Nanobody replacements against an archaeal SCP2 domain-containing protein

Target, the SCP2 domain-containing protein from a Euryarchaeota archaeon: MGSIADLLDELCPEIEAQLKPNLHGIFGGVIRGYLPQAWAFKTETETVTLDVNTEGSVSLRSGGSPNPDVLVKGSFDALSAALSIRNPTNVPAGSIKATPLTSKGNMAFQFLRNRFGL

Starting nanobody binder, numbered sequentially along the chain: EVQLQASGGGLVQAGGSLRLSCAASGRTENRIGMAWFRQAPGKEREFVTAISSRDDSSSYTDSVKGRFTISRDNAKNTVYLEMNSLKPEDTAVYYCATVVGFPYGTVSDENGYDYWGQGTQVTVSS

Structure prediction before any mutation:
Amino acid sequence: MGSIADLLDELCPEIEAQLKPNLHGIFGGVIRGYLPQAWAFKTETETVTLDVNTEGSVSLRSGGSPNPDVLVKGSFDALSAALSIRNPTNVPAGSIKATPLTSKGNMAFQFLRNRFGL
Amino acid sequence: EVQLQASGGGLVQAGGSLRLSCAASGRTENRIGMAWFRQAPGKEREFVTAISSRDDSSSYTDSVKGRFTISRDNAKNTVYLEMNSLKPEDTAVYYCATVVGFPYGTVSDENGYDYWGQGTQVTVSS
């Protein structure tokens, strides 16, 4: 059975590369106020959580977070397409639902929409 | 959505001063910072300066250091660029830009900014 964990694992270094330069620049103080982050990705059969720690390092874990900052829901097929294609024009409208669940999750919501079509 | 309105441009003699404003409206929560870029005729758009939304932490491109000062007024949701000792090579359309949410790349990377103003023309005569 295919798993979104493998696709998300490929995403971790990309997210790190986009976040870490700004942690050491003039925006660092603002960004640190919104870390850590937990983003739960949920399909019909699994939940995988992507964690961003206070240093901007990204890791995965199986299962949900008790308090995720963002919940991303979709079928396995929709999430696989979106995470494999980093161009939002190829993802059908409404096939994936990303929901910020905390105030700091709003910070991640725009990033996920703009960079990964989620 | 964030809307940005840049203003304050005009014609000024070399050695003169101008103050640009960039007013933000709409959903400005989670704004990380604001930047000024400029584009001279026939040139690529280039980074000028940026300021953090949290404090007065700022960065400047080398050619404007000591002459330009970025500042912000939180009550007005506005960022200012004080330009002194202007030179003809400062002639350009000046654009303000902001990032909401986690930024992409470095502060000087124009692709890391989500919302852009329409620009204001600065012309410096010799």

All structures and changes in binding reported here are computed predictions, not measurements.

1. For I32V+D114N, the predicted binding verdict is favorable. The shorter V32 in CDR1 keeps target F27 and V30 and trades M107 for I31, which may suit this nonpolar patch. Binder position 114 in CDR3 loses its charge and stays peripheral. Binder F102 and G105 gain backbone hydrogen bonds to target M107 and Q18, while binder N111 loses one to target R115. Both replacements enter the parent sequence, with neither tested alone.

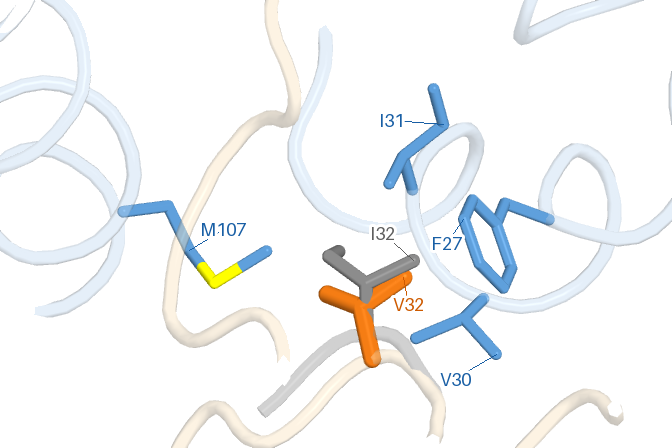
I32V beside target F27, V30, I31 and M107, with the old side chain gray, the new one orange and target residues blue. These views use one predicted model apiece and draw its polar contacts as dashes; the text follows the consensus of the predictions, so the two can differ.

2. Predicted affinity following N30L+T106G+N111R increases over the parent sequence. L30 in CDR1 keeps target M107 and adds N106; leucine plausibly suits the methionine better than a polar amide does. In CDR3, G106 gives up a faint contact with target N22, R111 just reaches target N114, and the unchanged V100 now meets target Q110. All three replacements are carried forward.

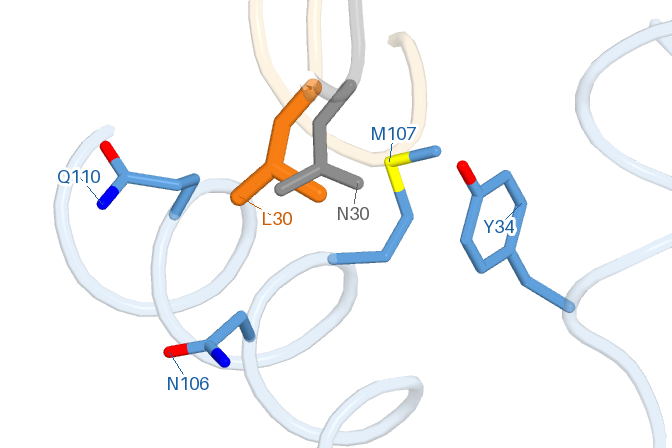
N30L with target Y34, N106, M107 and Q110.

3. R54F+S57F+V100S on the binder: predicted binding is sharply down against the parent sequence. In CDR2, R54 hydrogen bonds to the backbone of target G29 and lies against G29 and V30. F54 has no side-chain donor and retains only V30. F57 reaches only target I26, as serine did, and S100 largely lets go of target Q110. The added rings apparently do not repay these losses, and the mutant is dropped.

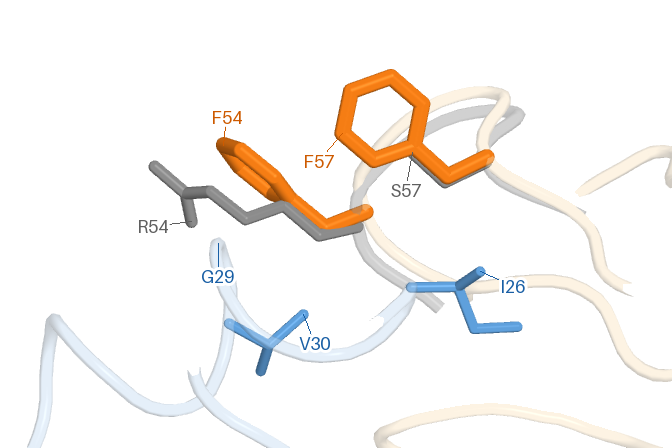
R54F and S57F with target I26, G29 and V30.

4. Versus the parent sequence, V32I+Y104N is predicted to bind far worse. I32 regains target M107 without giving up a partner. In CDR3, Y104 rests against target Q18, F111 and R115, whereas the small N104 keeps F111 and a backbone hydrogen bond to Q18 but loses R115. Binder P103 also leaves target F27. Losing the broad ring is the likelier cause, and neither replacement is kept.

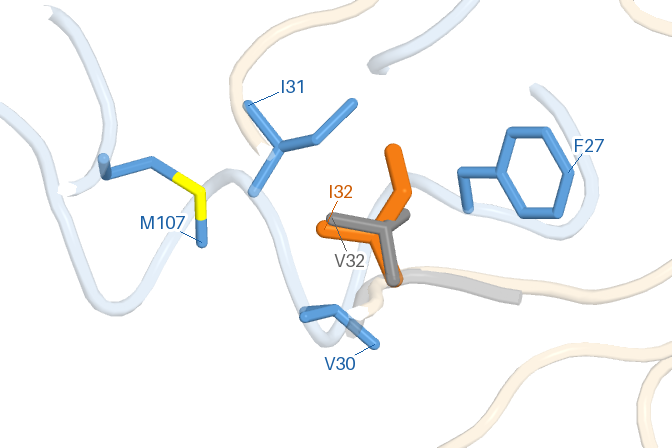
V32I with target F27, V30, I31 and M107.

5. For L30T+I51F, the computed verdict is unfavorable. T30 still meets target N106 and M107, though with less nonpolar surface than leucine offers. F51 in CDR2, like isoleucine, only grazes target I26 and F27. Binder S52 gains a hydrogen bond to the target I26 backbone, and binder V32 loses target I31. These mixed changes give no clear cause, and the parent sequence stands.

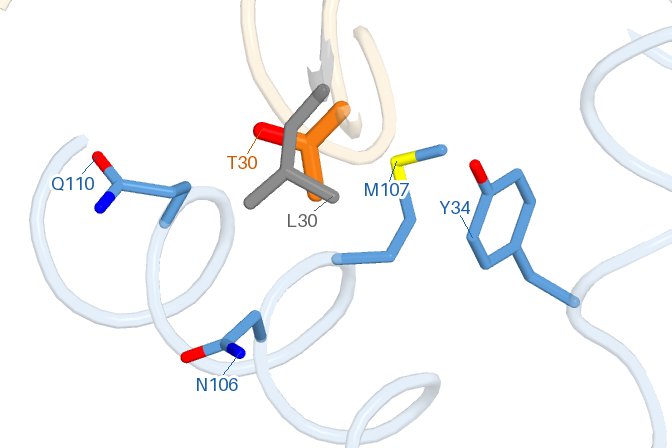
L30T with target Y34, N106, M107 and Q110.

6. Modelled affinity following S52P+S53R+Y104M decreases from that of the parent sequence. P52 settles against target I26 and F27, R53 stays marginal, and M104 retains all of tyrosine's partners, adding a backbone hydrogen bond to target Q18. Binder Y113 gains target F27. However, binder R54, V100 and P103 lose their packing against target G29, Q110 and F27, respectively, so the local gains may cost fit elsewhere. The mutant is set aside.

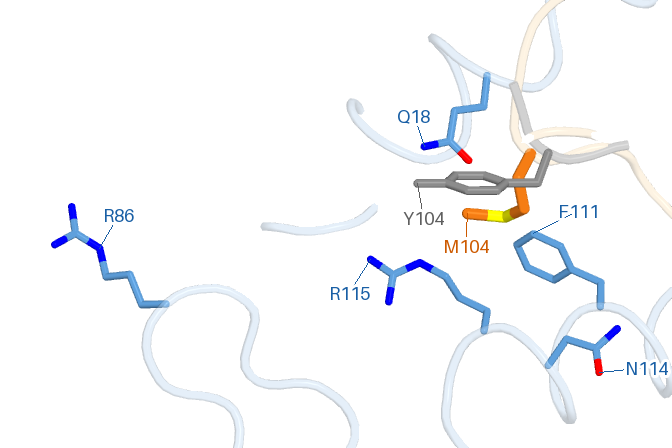
Y104M with target Q18, R86, F111, N114 and R115.

7. L30V+G101Y on the binder: expected binding is far below that of the parent sequence. The shorter valine loses target N106 and M107 and only brushes Y34. Y101 in CDR3 finds little to hold despite its size, while its binder neighbors V100 and P103 lose target Q110 and F27. Glycine may allow a loop shape that tyrosine disturbs. Neither replacement is retained.

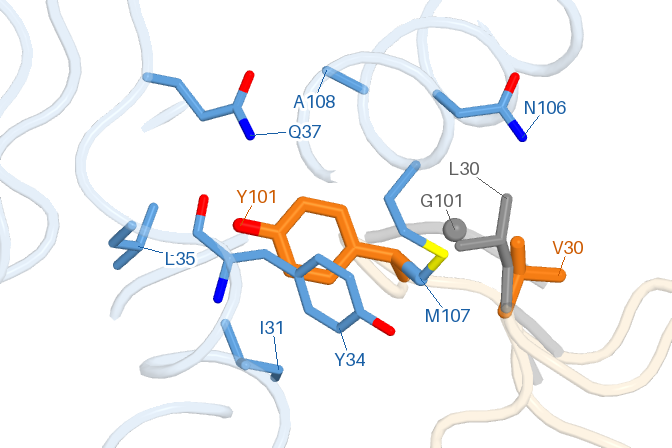
G101Y and L30V with target I31, Y34, L35, Q37, N106, M107 and A108.

8. Versus the parent sequence, S52I+S58Y+G112H is predicted to bind far worse. Originally, S52 and S58 in CDR2 skim target I26, and G112 in CDR3 skims target N114. The mutant cannot be placed reliably on the target, so its contacts offer no explanation. Crowding by larger side chains is one possibility. The mutant is discarded.

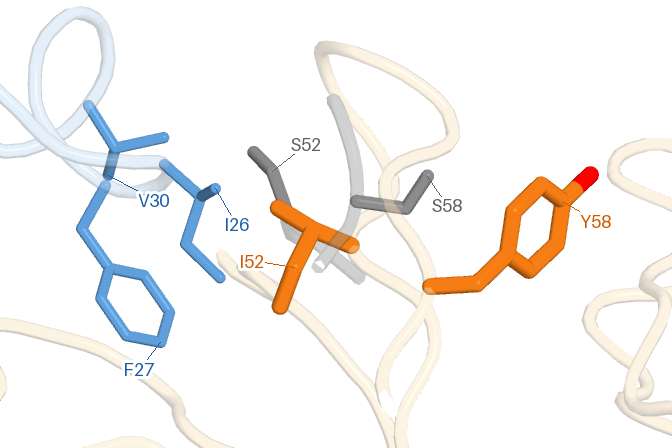
S52I and S58Y with target I26, F27 and V30.

9. For I51D+F102I, the predicted verdict is strongly unfavorable. F102 in CDR3 fills a largely nonpolar pocket formed by target L19, I31, Y34, L35, Q37, M107, A108 and F111. Isoleucine keeps only I31, M107 and F111, and an extra backbone hydrogen bond to F111 apparently cannot compensate. D51 puts a charge near nonpolar target I26 and F27, and binder R54 loses target G29, which may add to the cost. The parent sequence stays.

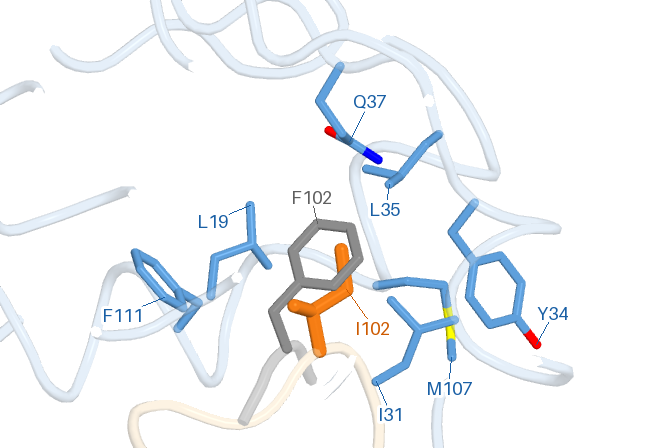
F102I with target L19, I31, Y34, L35, Q37, M107 and F111.

10. Computed affinity following G101V+N114Y falls far below that of the parent sequence. Binder Y114 gains packing and a hydrogen bond with target N114, while V101 only skims target F111. Next door, binder F102 loses target Y34 and its backbone hydrogen bond to M107, and binder V32 loses target I31. As in mutant 7, a side chain at 101 may distort the loop. Both replacements are dropped.

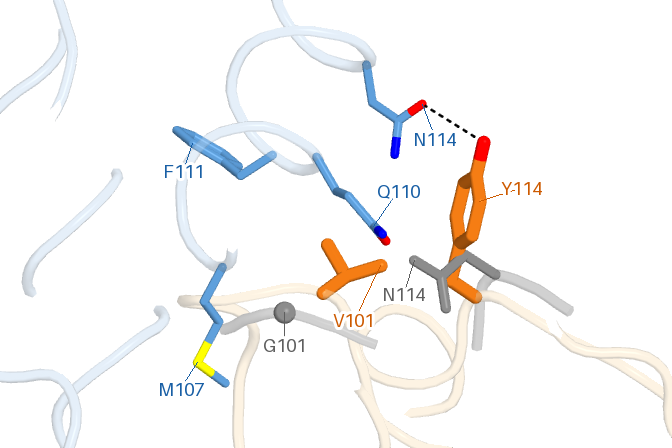
N114Y and G101V with target M107, Q110, F111 and N114.

11. S52R+R54S+R111Q on the binder: predicted binding is steeply down against the parent sequence. No dependable arrangement of the complex emerges, so the new contacts are unknown. The mutant removes the arginine that holds target G29 and V30, and introduces one where S52 lay near nonpolar target I26, F27 and V30. Either could hurt, while R111 had little contact to lose. Nothing is carried forward.

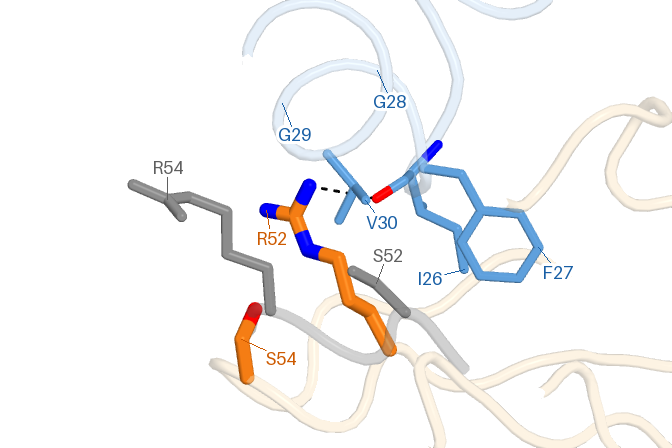
S52R and R54S with target I26, F27, G28, G29 and V30.

12. Versus the parent sequence, L30G+R54K is expected to bind worse. Lysine, also long and positively charged, preserves arginine's packing and its hydrogen bond to the target G29 backbone. Glycine at binder position 30 loses target N106 and most of its hold on M107, and binder V100 loses target Q110. The missing leucine is the likelier cause, and the mutant is not adopted.

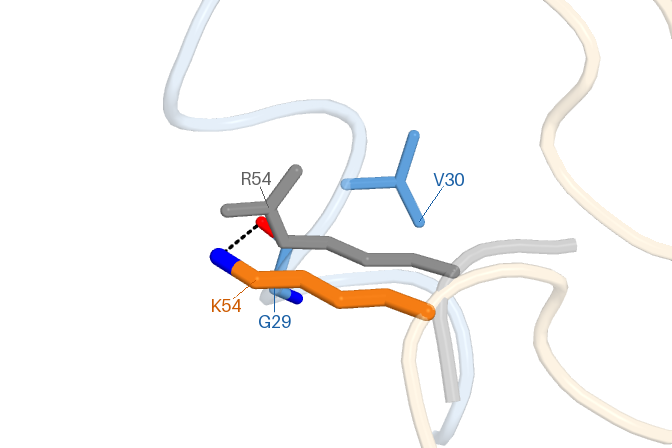
R54K with target G29 and V30.

13. For S53W+D55R+V100T, the modelled verdict is strongly unfavorable. W53 finds no lasting partner. R55 reaches target G29, which aspartate did not, but binder R54 loses both its packing and its hydrogen bond there, perhaps displaced by the adjacent positive charge. T100, more polar than valine, loosens from target Q110 as serine did. The parent sequence is unchanged.

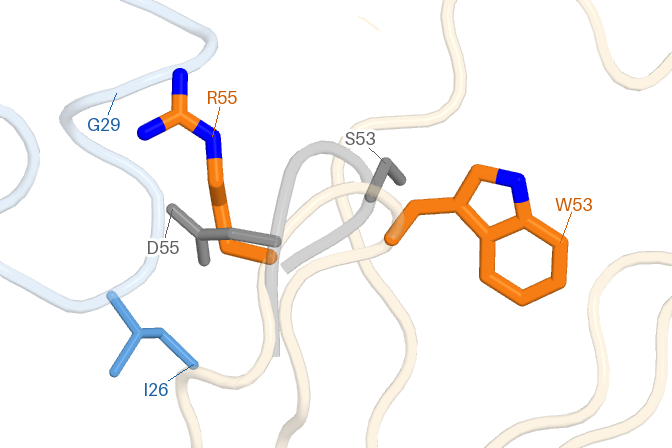
D55R and S53W with target I26 and G29.

14. Predicted affinity following F102Y+G105S decreases greatly from that of the parent sequence. Y102 keeps the pocket contacts and hydrogen bonds to target Q37 and the Y34 backbone, but loses the backbone bond to M107. S105 keeps the backbone bond to target N22 and loses the one to Q18. Burying a hydroxyl may be costly, or the loop may need glycine at 105; this mutant cannot separate the two. It is dropped.

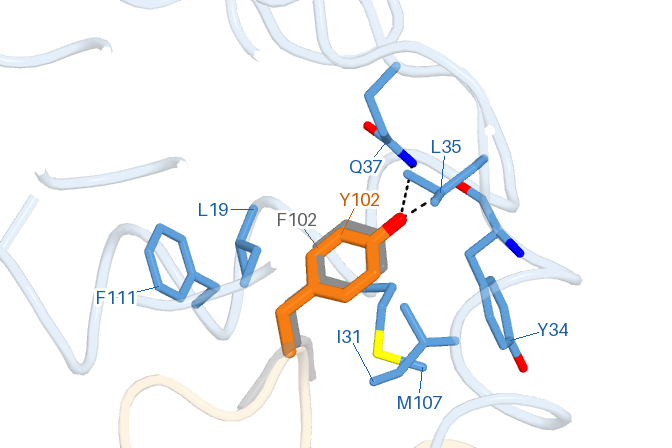
F102Y with target L19, I31, Y34, L35, Q37, M107 and F111.

15. P103L+Y104L+R111G on the binder: computed binding is far down against the parent sequence. L103 gains a backbone hydrogen bond to target N22 but loses I31, L104 loses target R115, and G111 has no stable contact. Binder V99, F102 and G105 also lose target F27, L35 and Q18, respectively. Such widespread loosening suggests that proline's rigidity or tyrosine's ring helps seat CDR3. None of the replacements is kept.

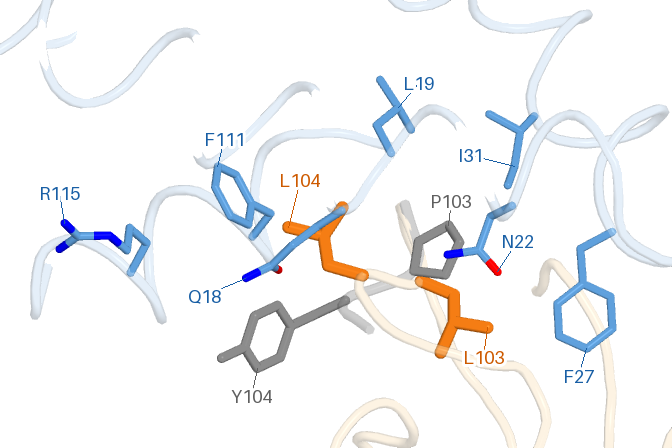
P103L and Y104L with target Q18, L19, N22, F27, I31, F111 and R115.

16. Versus the parent sequence, S52N+F102L is predicted to bind far worse. N52 gains packing and a hydrogen bond to the backbone of target I26. L102 retains target M107, A108 and F111 but loses L19, I31, Y34, L35 and Q37. Like isoleucine, it seems too small to fill the pocket. The mutant is discarded.

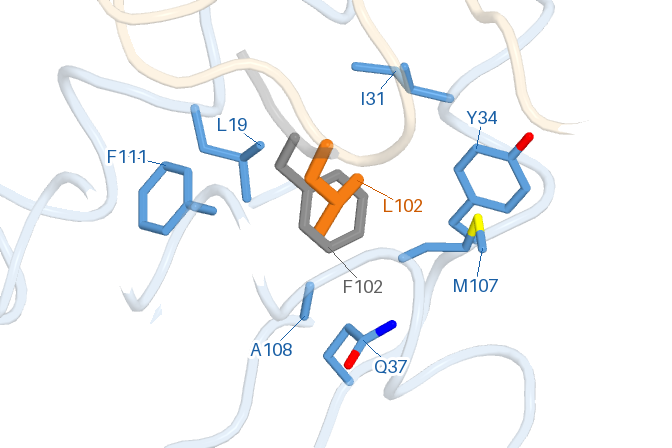
F102L with target L19, I31, Y34, Q37, M107, A108 and F111.

The best design is mutant 2, which carries N30L+I32V+T106G+N111R+D114N. It has a confidently modelled interface and is predicted to bind far better than the starting nanobody.

Final sequence: EVQLQASGGGLVQAGGSLRLSCAASGRTELRVGMAWFRQAPGKEREFVTAISSRDDSSSYTDSVKGRFTISRDNAKNTVYLEMNSLKPEDTAVYYCATVVGFPYGGVSDERGYNYWGQGTQVTVSS

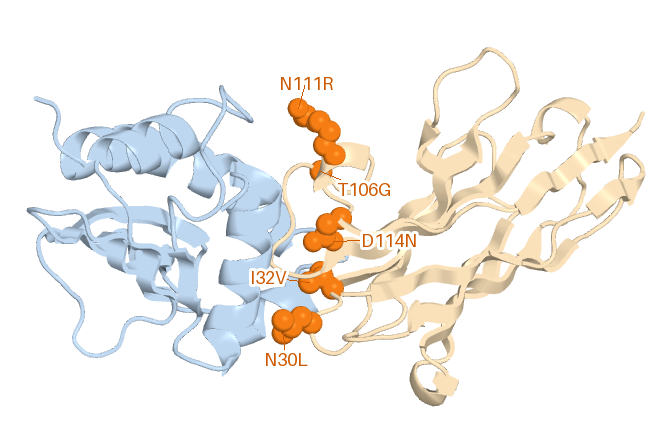
The whole final complex, with the target pale blue, the binder pale orange and side chains that differ from the start as orange spheres.

Because every mutant combines replacements, preferences at single positions are inferences. The predictions favor a CDR3 built around F102, an aromatic ring without a hydroxyl, in the pocket between target L19, I31, Y34, M107 and F111. Around it they favor glycine at binder positions 101 and 105, rigid P103, a broad Y104 against target Q18, F111 and R115, and nonpolar V100 beside target Q110.

In CDR1 they favor leucine at 30 against target M107 and a compact nonpolar residue at 32 against target F27, V30 and I31. In CDR2 they favor a long hydrogen bond donor at 54 for the target G29 backbone, arginine or possibly lysine. Binder S57, S59, V99 and V107 cover target I26 and F27, although only S57 is varied here.

The predictions argue against shrinking binder positions 30, 102 or 104, replacing the glycines at 101 and 105, or adding bulk to the small CDR2 residues. New hydrogen bonds do not rescue mutants that loosen the existing contacts.